# Side-chain choices for a minibinder against a UspA-like protein

An exposed β-strand edge poses a chemical problem: its backbone needs hydrogen-bond partners, while the hydrophobic and charged side chains around it need neighbors of their own. Here the edge belongs to a universal stress protein UspA-like protein from Methanosarcinaceae, and the partner is a 63-residue minibinder. All structures and binding outcomes below are computed predictions, not assay results.

Target sequence: MTVNVRSILIATDGSENVKNAVNWGIGLAKANDAKITALYVVPPAGVAVAMRGEMWAKALESHLKEEGEKATAYVVEMGKKEGVEVECVIIDSKAPADGIMDFATENDIDLIVMGTLGLTGLTHILLGSVAENVVRHAKKPVLVIP

Starting binder: GKSRPTVTYQDENDLRLKYELGDDTIEVAIFRDEDGERWIVLIARPSAAREDILEVMAEYLNQ

Predicted complex (target, then binder):
Amino acid sequence: MTVNVRSILIATDGSENVKNAVNWGIGLAKANDAKITALYVVPPAGVAVAMRGEMWAKALESHLKEEGEKATAYVVEMGKKEGVEVECVIIDSKAPADGIMDFATENDIDLIVMGTLGLTGLTHILLGSVAENVVRHAKKPVLVIP
Amino acid sequence: GKSRPTVTYQDENDLRLKYELGDDTIEVAIFRDEDGERWIVLIARPSAAREDILEVMAEYLNQ
């Protein structure tokens, strides 16, 4: 009996909620001598253009790209503490779940690691819409850490 | 520590199990598409031991 996990994708939005998933993903990578891809998906700015104009959309895009850089750098920092190699990837996608799943397929990811929106109680887990979609459609192993 | 899971949901394409490991829980969902390909999803509370997750994964991936 073996589970050969060599390529782990950690999908991060940079929030506090994802930090447990980052720690778990790094621990699994260390235990299995796996590499990590830290993936941030930049959400679409189209609603911002429709509501506030092009100048506001550009400011939002720049801010989100900066947040993605911070989010993936956090995973690199945590990986460095454990001797785990982390590659940072930032992509654009109309639907973040589709971006995660397409990347995982195109890059032969063995395991997708995600956080959640948190807990609604001691015994309940609240999945966000992105995590719910990935869980249902990825056709790859997914680990969800609240 | 292997424990017996409880079935929490089941239909033709979706089997869900719950493992209680002391204060921790691991939930496993096994999905199947129309082509018969299967994949697993694990939901683990942050304090669950990493070896326990690997054991659960191995149990379902080696079938």

In the starting model, binder strand 4 pairs with the backbone of target Val142 and Val144, while binder helix 1 lies across target Val3, Trp24 and Leu28. Every mutation is in the binder, and each mutant is built from and compared with the working design, meaning the best one so far.

## p.Leu42Ile

The prediction for p.Leu42Ile is affinity-enhancing. On strand 4, either residue makes backbone hydrogen bonds to target Val142 and Val144, but isoleucine also rests against target Leu143. Binder Trp39 picks up target Arg136 as well. The added packing, along with the preference of β-branched residues for strands, plausibly explains the gain. Ile42 is carried forward.

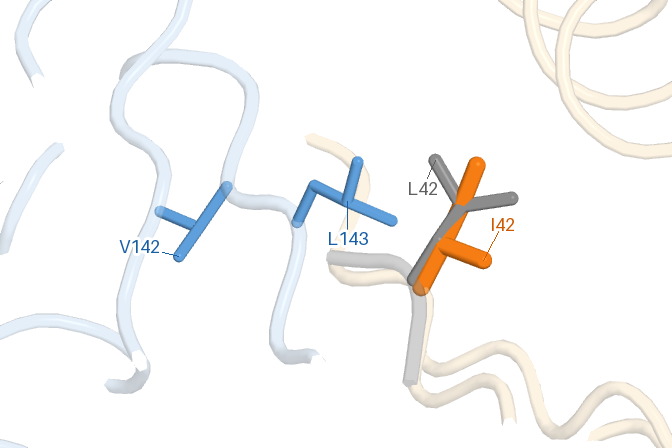
p.Leu42Ile beside target Val142 and Leu143, with the old side chain gray, the new one orange and target residues blue. Only one of the repeated predictions is pictured each time, with dashes for its possible hydrogen bonds; some don't hold up in repeat predictions, and the text doesn't count them.

## p.Leu61Ile

Once p.Leu61Ile is introduced, the modelled interaction stays about the same. Both isomers reach target Pro141 from helix 1, so moving the branch point seems to matter little here. The working design keeps Leu61.

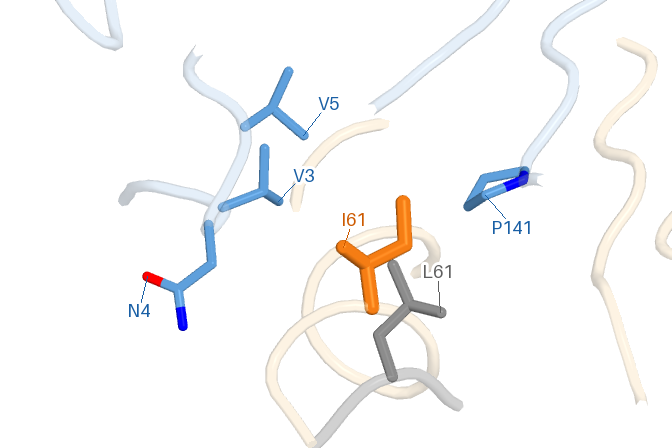
p.Leu61Ile with target Val3, Asn4, Val5 and Pro141.

## p.Pro46Ile

The predicted affinity with p.Pro46Ile falls far below that of the working design. Binder Pro46, in the loop after strand 4, nestles against target Asn20 and Ile145, whereas the mutant cannot be placed reliably. Proline's ring restricts the backbone and may set a turn that isoleucine cannot maintain. Pro46 stays.

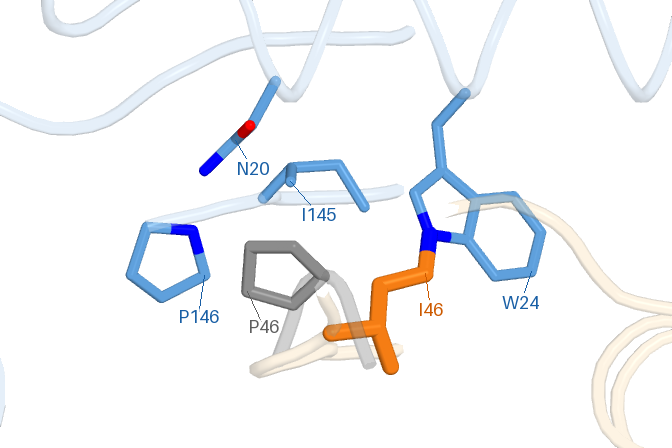
p.Pro46Ile among target Asn20, Trp24, Ile145 and Pro146.

## p.Arg16Asp

With p.Arg16Asp, the binder's computed hold loosens greatly. Arg16, on binder strand 2, sits near target Arg136, so an acid might seem a way to turn repulsion into attraction. Yet no dependable binding mode emerges. The contacts do not explain this, and Arg16 is retained.

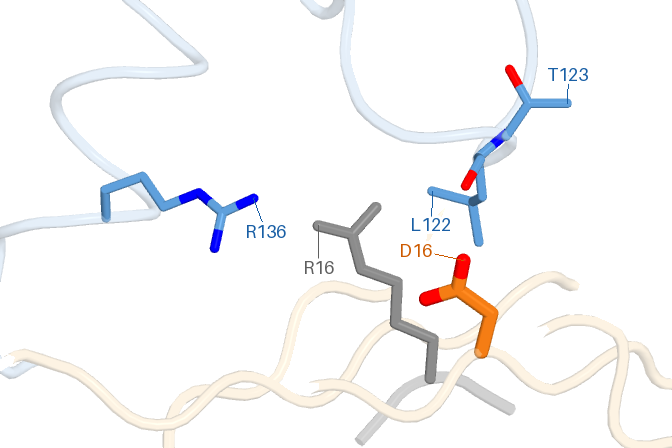
p.Arg16Asp with target Leu122, Thr123 and Arg136.

## p.Phe31Tyr, p.Ile40Trp and p.Ala44Met

Together, these mutations are predicted to be affinity-reducing. On strand 4, Met44 adds packing against target Trp24 and Ile145, while Trp40 only preserves the contacts with target Pro141 and Val142. On strand 3, Tyr31 loses phenylalanine's contact with target Arg136. Binder Trp39 also gives up target Arg136, His137 and its hydrogen bond to the Val135 backbone. Those losses may outweigh the gain, though no single mutation can be blamed. None is kept.

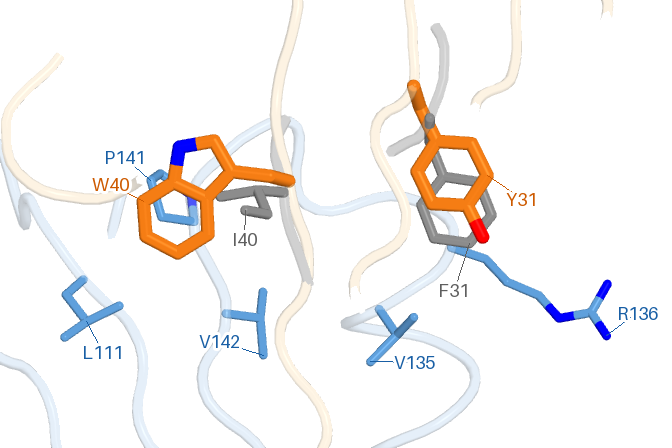
p.Ile40Trp and p.Phe31Tyr with target Leu111, Val135, Arg136, Pro141 and Val142.

## p.Ile53Val

Once p.Ile53Val is introduced, the predicted interaction strengthens. The smaller side chain still meets target Trp24 from helix 1. Elsewhere, binder Leu54 gains target Val3, and binder Glu37 gains target Lys139. Removing one carbon perhaps lets the helix settle more comfortably against the bulky indole. Val53 joins the working design.

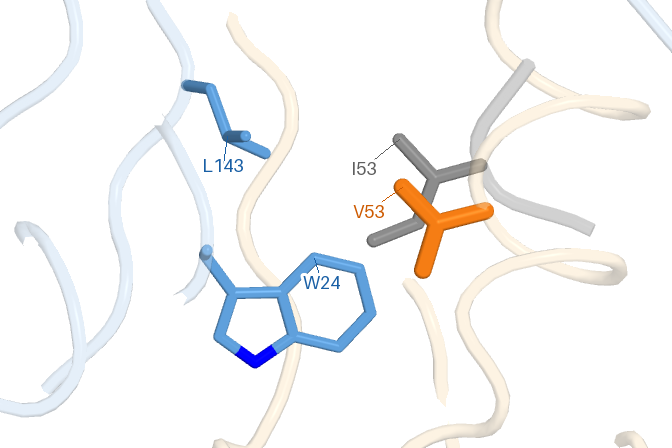
p.Ile53Val beside target Trp24 and Leu143.

## p.Ile42Tyr, p.Ala49Val and p.Leu54Ile

The affinity expected from this trio trails the working design's by a wide margin. Beforehand, binder Ile42 contacts target Leu143, loop residue Ala49 grazes target Trp24, and Leu54 covers target Met1, Val3 and Leu28. The mutant gives no trustworthy complex to compare. Tyrosine could be too bulky at the paired strands, but its effect is not isolated. All three are dropped.

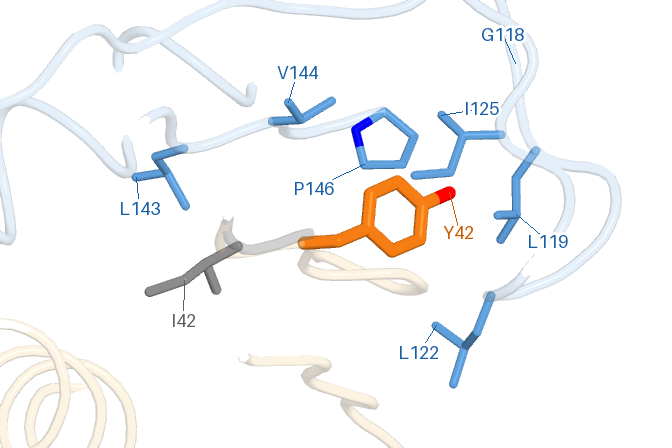
p.Ile42Tyr with target residues including Ile125, Leu143, Val144 and Pro146.

## p.Asp14Gln, p.Ile42Tyr and p.Arg50Trp

With these mutations, the modelled hold loosens sharply. In the working design, Asp14 on strand 2 brushes target Arg136, Ile42 pairs with the target strand, and Arg50 on helix 1 lies against target Trp24 and Gly27. The mutant's placement is uncertain. Tyr42 is shared with the previous mutant, which casts suspicion on it without proving the case. The working design is unchanged.

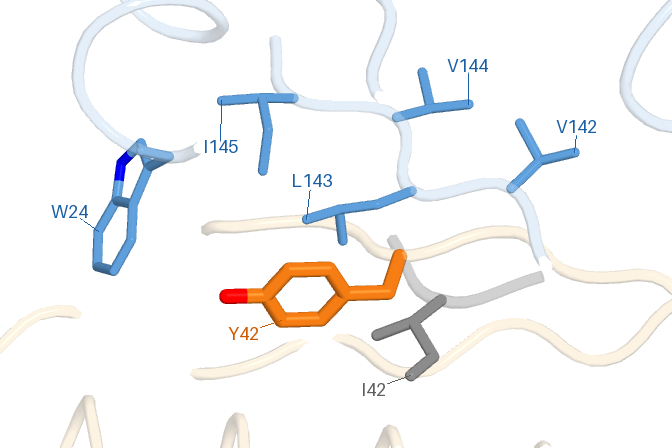
p.Ile42Tyr with target Trp24 and Val142 through Ile145.

## p.Trp39Gln

The computed verdict on p.Trp39Gln is affinity-reducing. From strand 4, tryptophan hydrogen-bonds to the backbone of target Val135 and spreads over target Arg136, His137, Lys139 and Lys140. Glutamine keeps only Lys139. Binder Asp35 gains a salt bridge to that lysine, but binder Asp33 and Glu37 stop packing against it. A broad aromatic ring apparently suits these long basic side chains better than a small amide does. Trp39 stays.

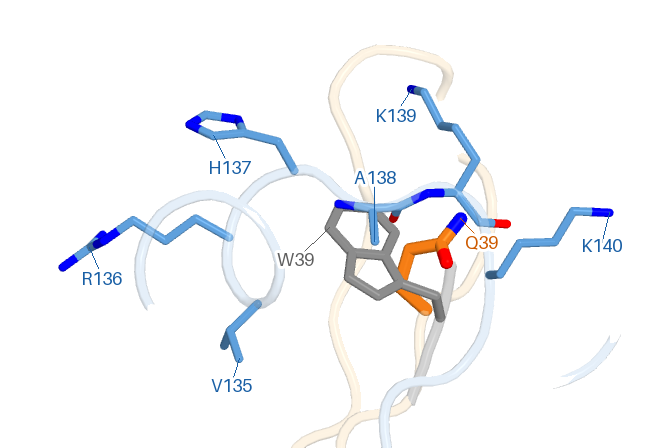
p.Trp39Gln against target Val135 through Lys140.

## p.Arg16Asp, p.Glu27Thr and p.Ala58Leu

Once this set is introduced, the predicted interaction weakens drastically. Originally, binder Arg16 is near target Arg136, Glu27 on strand 3 touches target Leu122, and Ala58 on helix 1 skims the target's first three residues. No reliable arrangement is found for the mutant. Since p.Arg16Asp fares very poorly alone, it may be enough to explain this, leaving the other two unjudged. None is adopted.

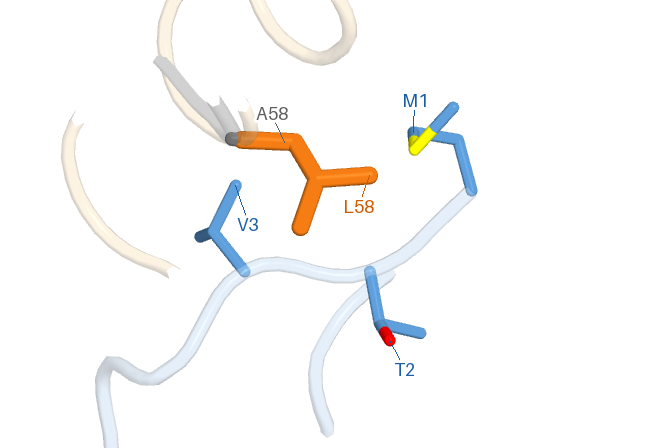
p.Ala58Leu near target Met1, Thr2 and Val3, with the mutant laid onto the earlier design's pose.

## p.Ile40Val

The predicted affinity with p.Ile40Val roughly equals that of the working design. Valine preserves both the packing against target Pro141 and the backbone bond to target Val142. Binder Met57 gains target Leu143 while binder Leu54 loses target Val3, possibly an even trade. The working design remains as it is.

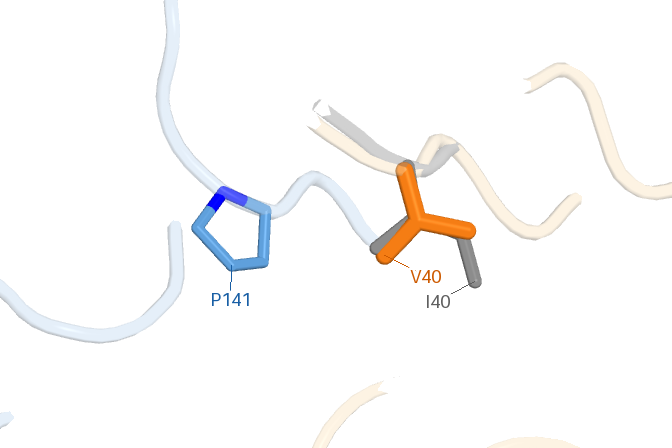
p.Ile40Val beside target Pro141.

## p.Ile40Val, p.Arg45Ser and p.Leu61Ile

With this combination, the computed hold tightens. Binder Val40 keeps its backbone bond but leaves target Pro141, and loop residue Ser45, like the arginine it replaces, hardly meets target Trp24. Binder Ile61 now reaches target Val3 as well as Pro141. Binder Asn62 gains target Asn4, while binder Leu54 loses target Val3.

Val40 and Ile61 each look neutral alone, the latter in an earlier background, and Ser45 is not tested separately. The benefit could therefore come from serine or from the combination. All three are carried forward.

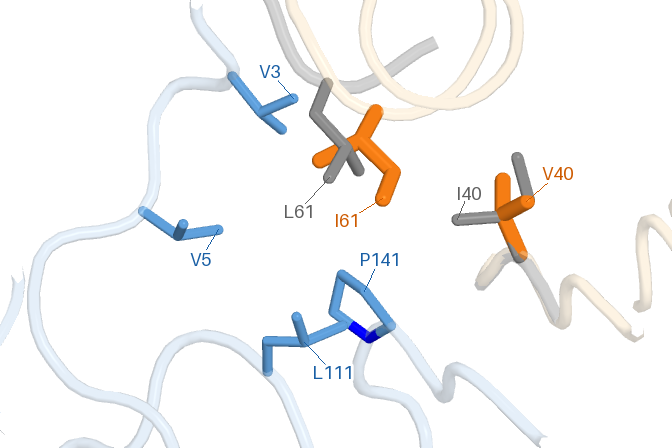
p.Ile40Val and p.Leu61Ile with target Val3, Val5, Leu111 and Pro141.

## p.Phe31Leu, p.Val40Ile and p.Ile42Leu

This set is predicted to be affinity-reducing. Binder Leu31 retains a faint contact with target Val135 but not Arg136, Ile40 recovers target Pro141, and Leu42 loses target Leu143. Backbone pairing survives, which points to side-chain fit. That agrees with the earlier preference for Ile42, although the three effects cannot be separated. The set is discarded.

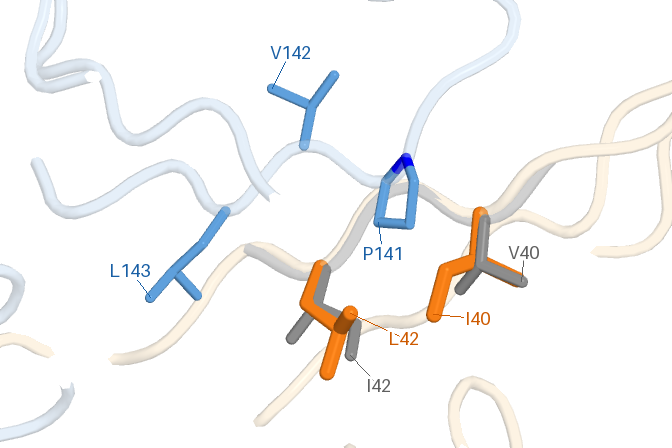
p.Ile42Leu and p.Val40Ile along target Pro141, Val142 and Leu143.

## p.Asn62Gln

Once p.Asn62Gln is introduced, the modelled interaction weakens. At the end of helix 1, asparagine hydrogen-bonds to the backbone of target Thr2 and Asn4 and sits against target Val3 and Asn4. Glutamine manages only glancing contact, and binder Ile61 loses target Val3. The extra methylene probably carries the amide past its partners. Asn62 stays.

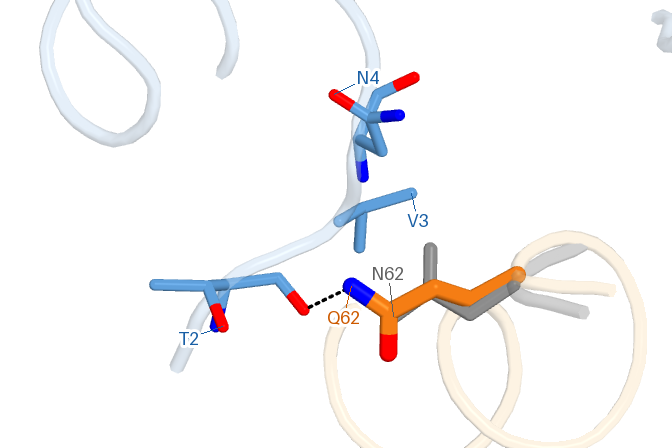
p.Asn62Gln beside target Thr2, Val3 and Asn4.

## p.Ala29Trp

The predicted affinity conferred by p.Ala29Trp exceeds that of the working design. Alanine on strand 3 has no consistent target contact, whereas tryptophan reaches Leu127 in a target loop. The large ring likely bridges a gap and buries hydrophobic surface that a methyl cannot reach. Trp29 is kept.

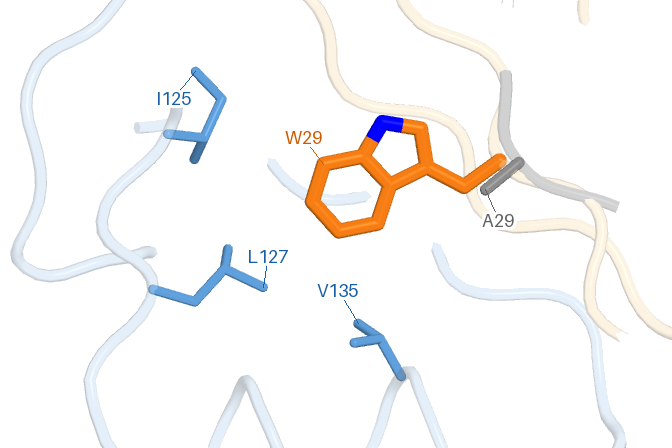
p.Ala29Trp with target Ile125, Leu127 and Val135.

## p.Glu37Met

With p.Glu37Met, the expected hold is essentially unchanged. Either side chain leans on target Lys139 from strand 4, suggesting that contact with the lysine's carbon chain matters more here than charge. Glu37 remains.

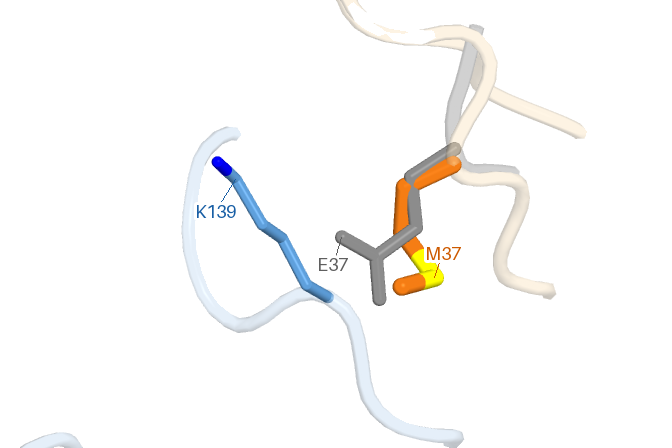
p.Glu37Met beside target Lys139.

## The resulting design and what the target favors

The best design overall carries p.Ala29Trp, p.Ile40Val, p.Leu42Ile, p.Arg45Ser, p.Ile53Val and p.Leu61Ile. It is predicted to bind far better than the start, with a confidently modelled interface.

Final binder: GKSRPTVTYQDENDLRLKYELGDDTIEVWIFRDEDGERWVVIIASPSAAREDVLEVMAEYINQ

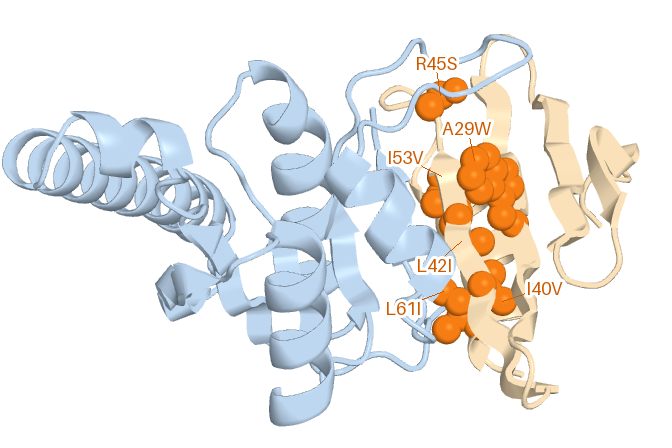
The final complex, with the target pale blue, the binder pale orange and side chains that differ from the start as orange spheres.

The predictions favor a binder strand whose positions 40, 42 and 44 pair with target Val142 and Val144, with isoleucine at 42 to cover target Leu143. They favor tryptophan at binder 39, for the basic patch from target Arg136 to Lys140, and at binder 29, to reach target Leu127. On the binder helix, they favor compact Val53 against target Trp24, an aliphatic residue at 61, and the short amide of Asn62 for the target's N-terminal backbone.

Binder positions 37 and 40 tolerate the single swaps tried, whereas Pro46 and Arg16 are best kept. The models argue against reversing that arginine's charge merely because a like charge is nearby, lengthening the amide at 62 or trading Trp39 for glutamine. Tyrosine at 42 also looks risky, though that evidence comes only from combined mutations.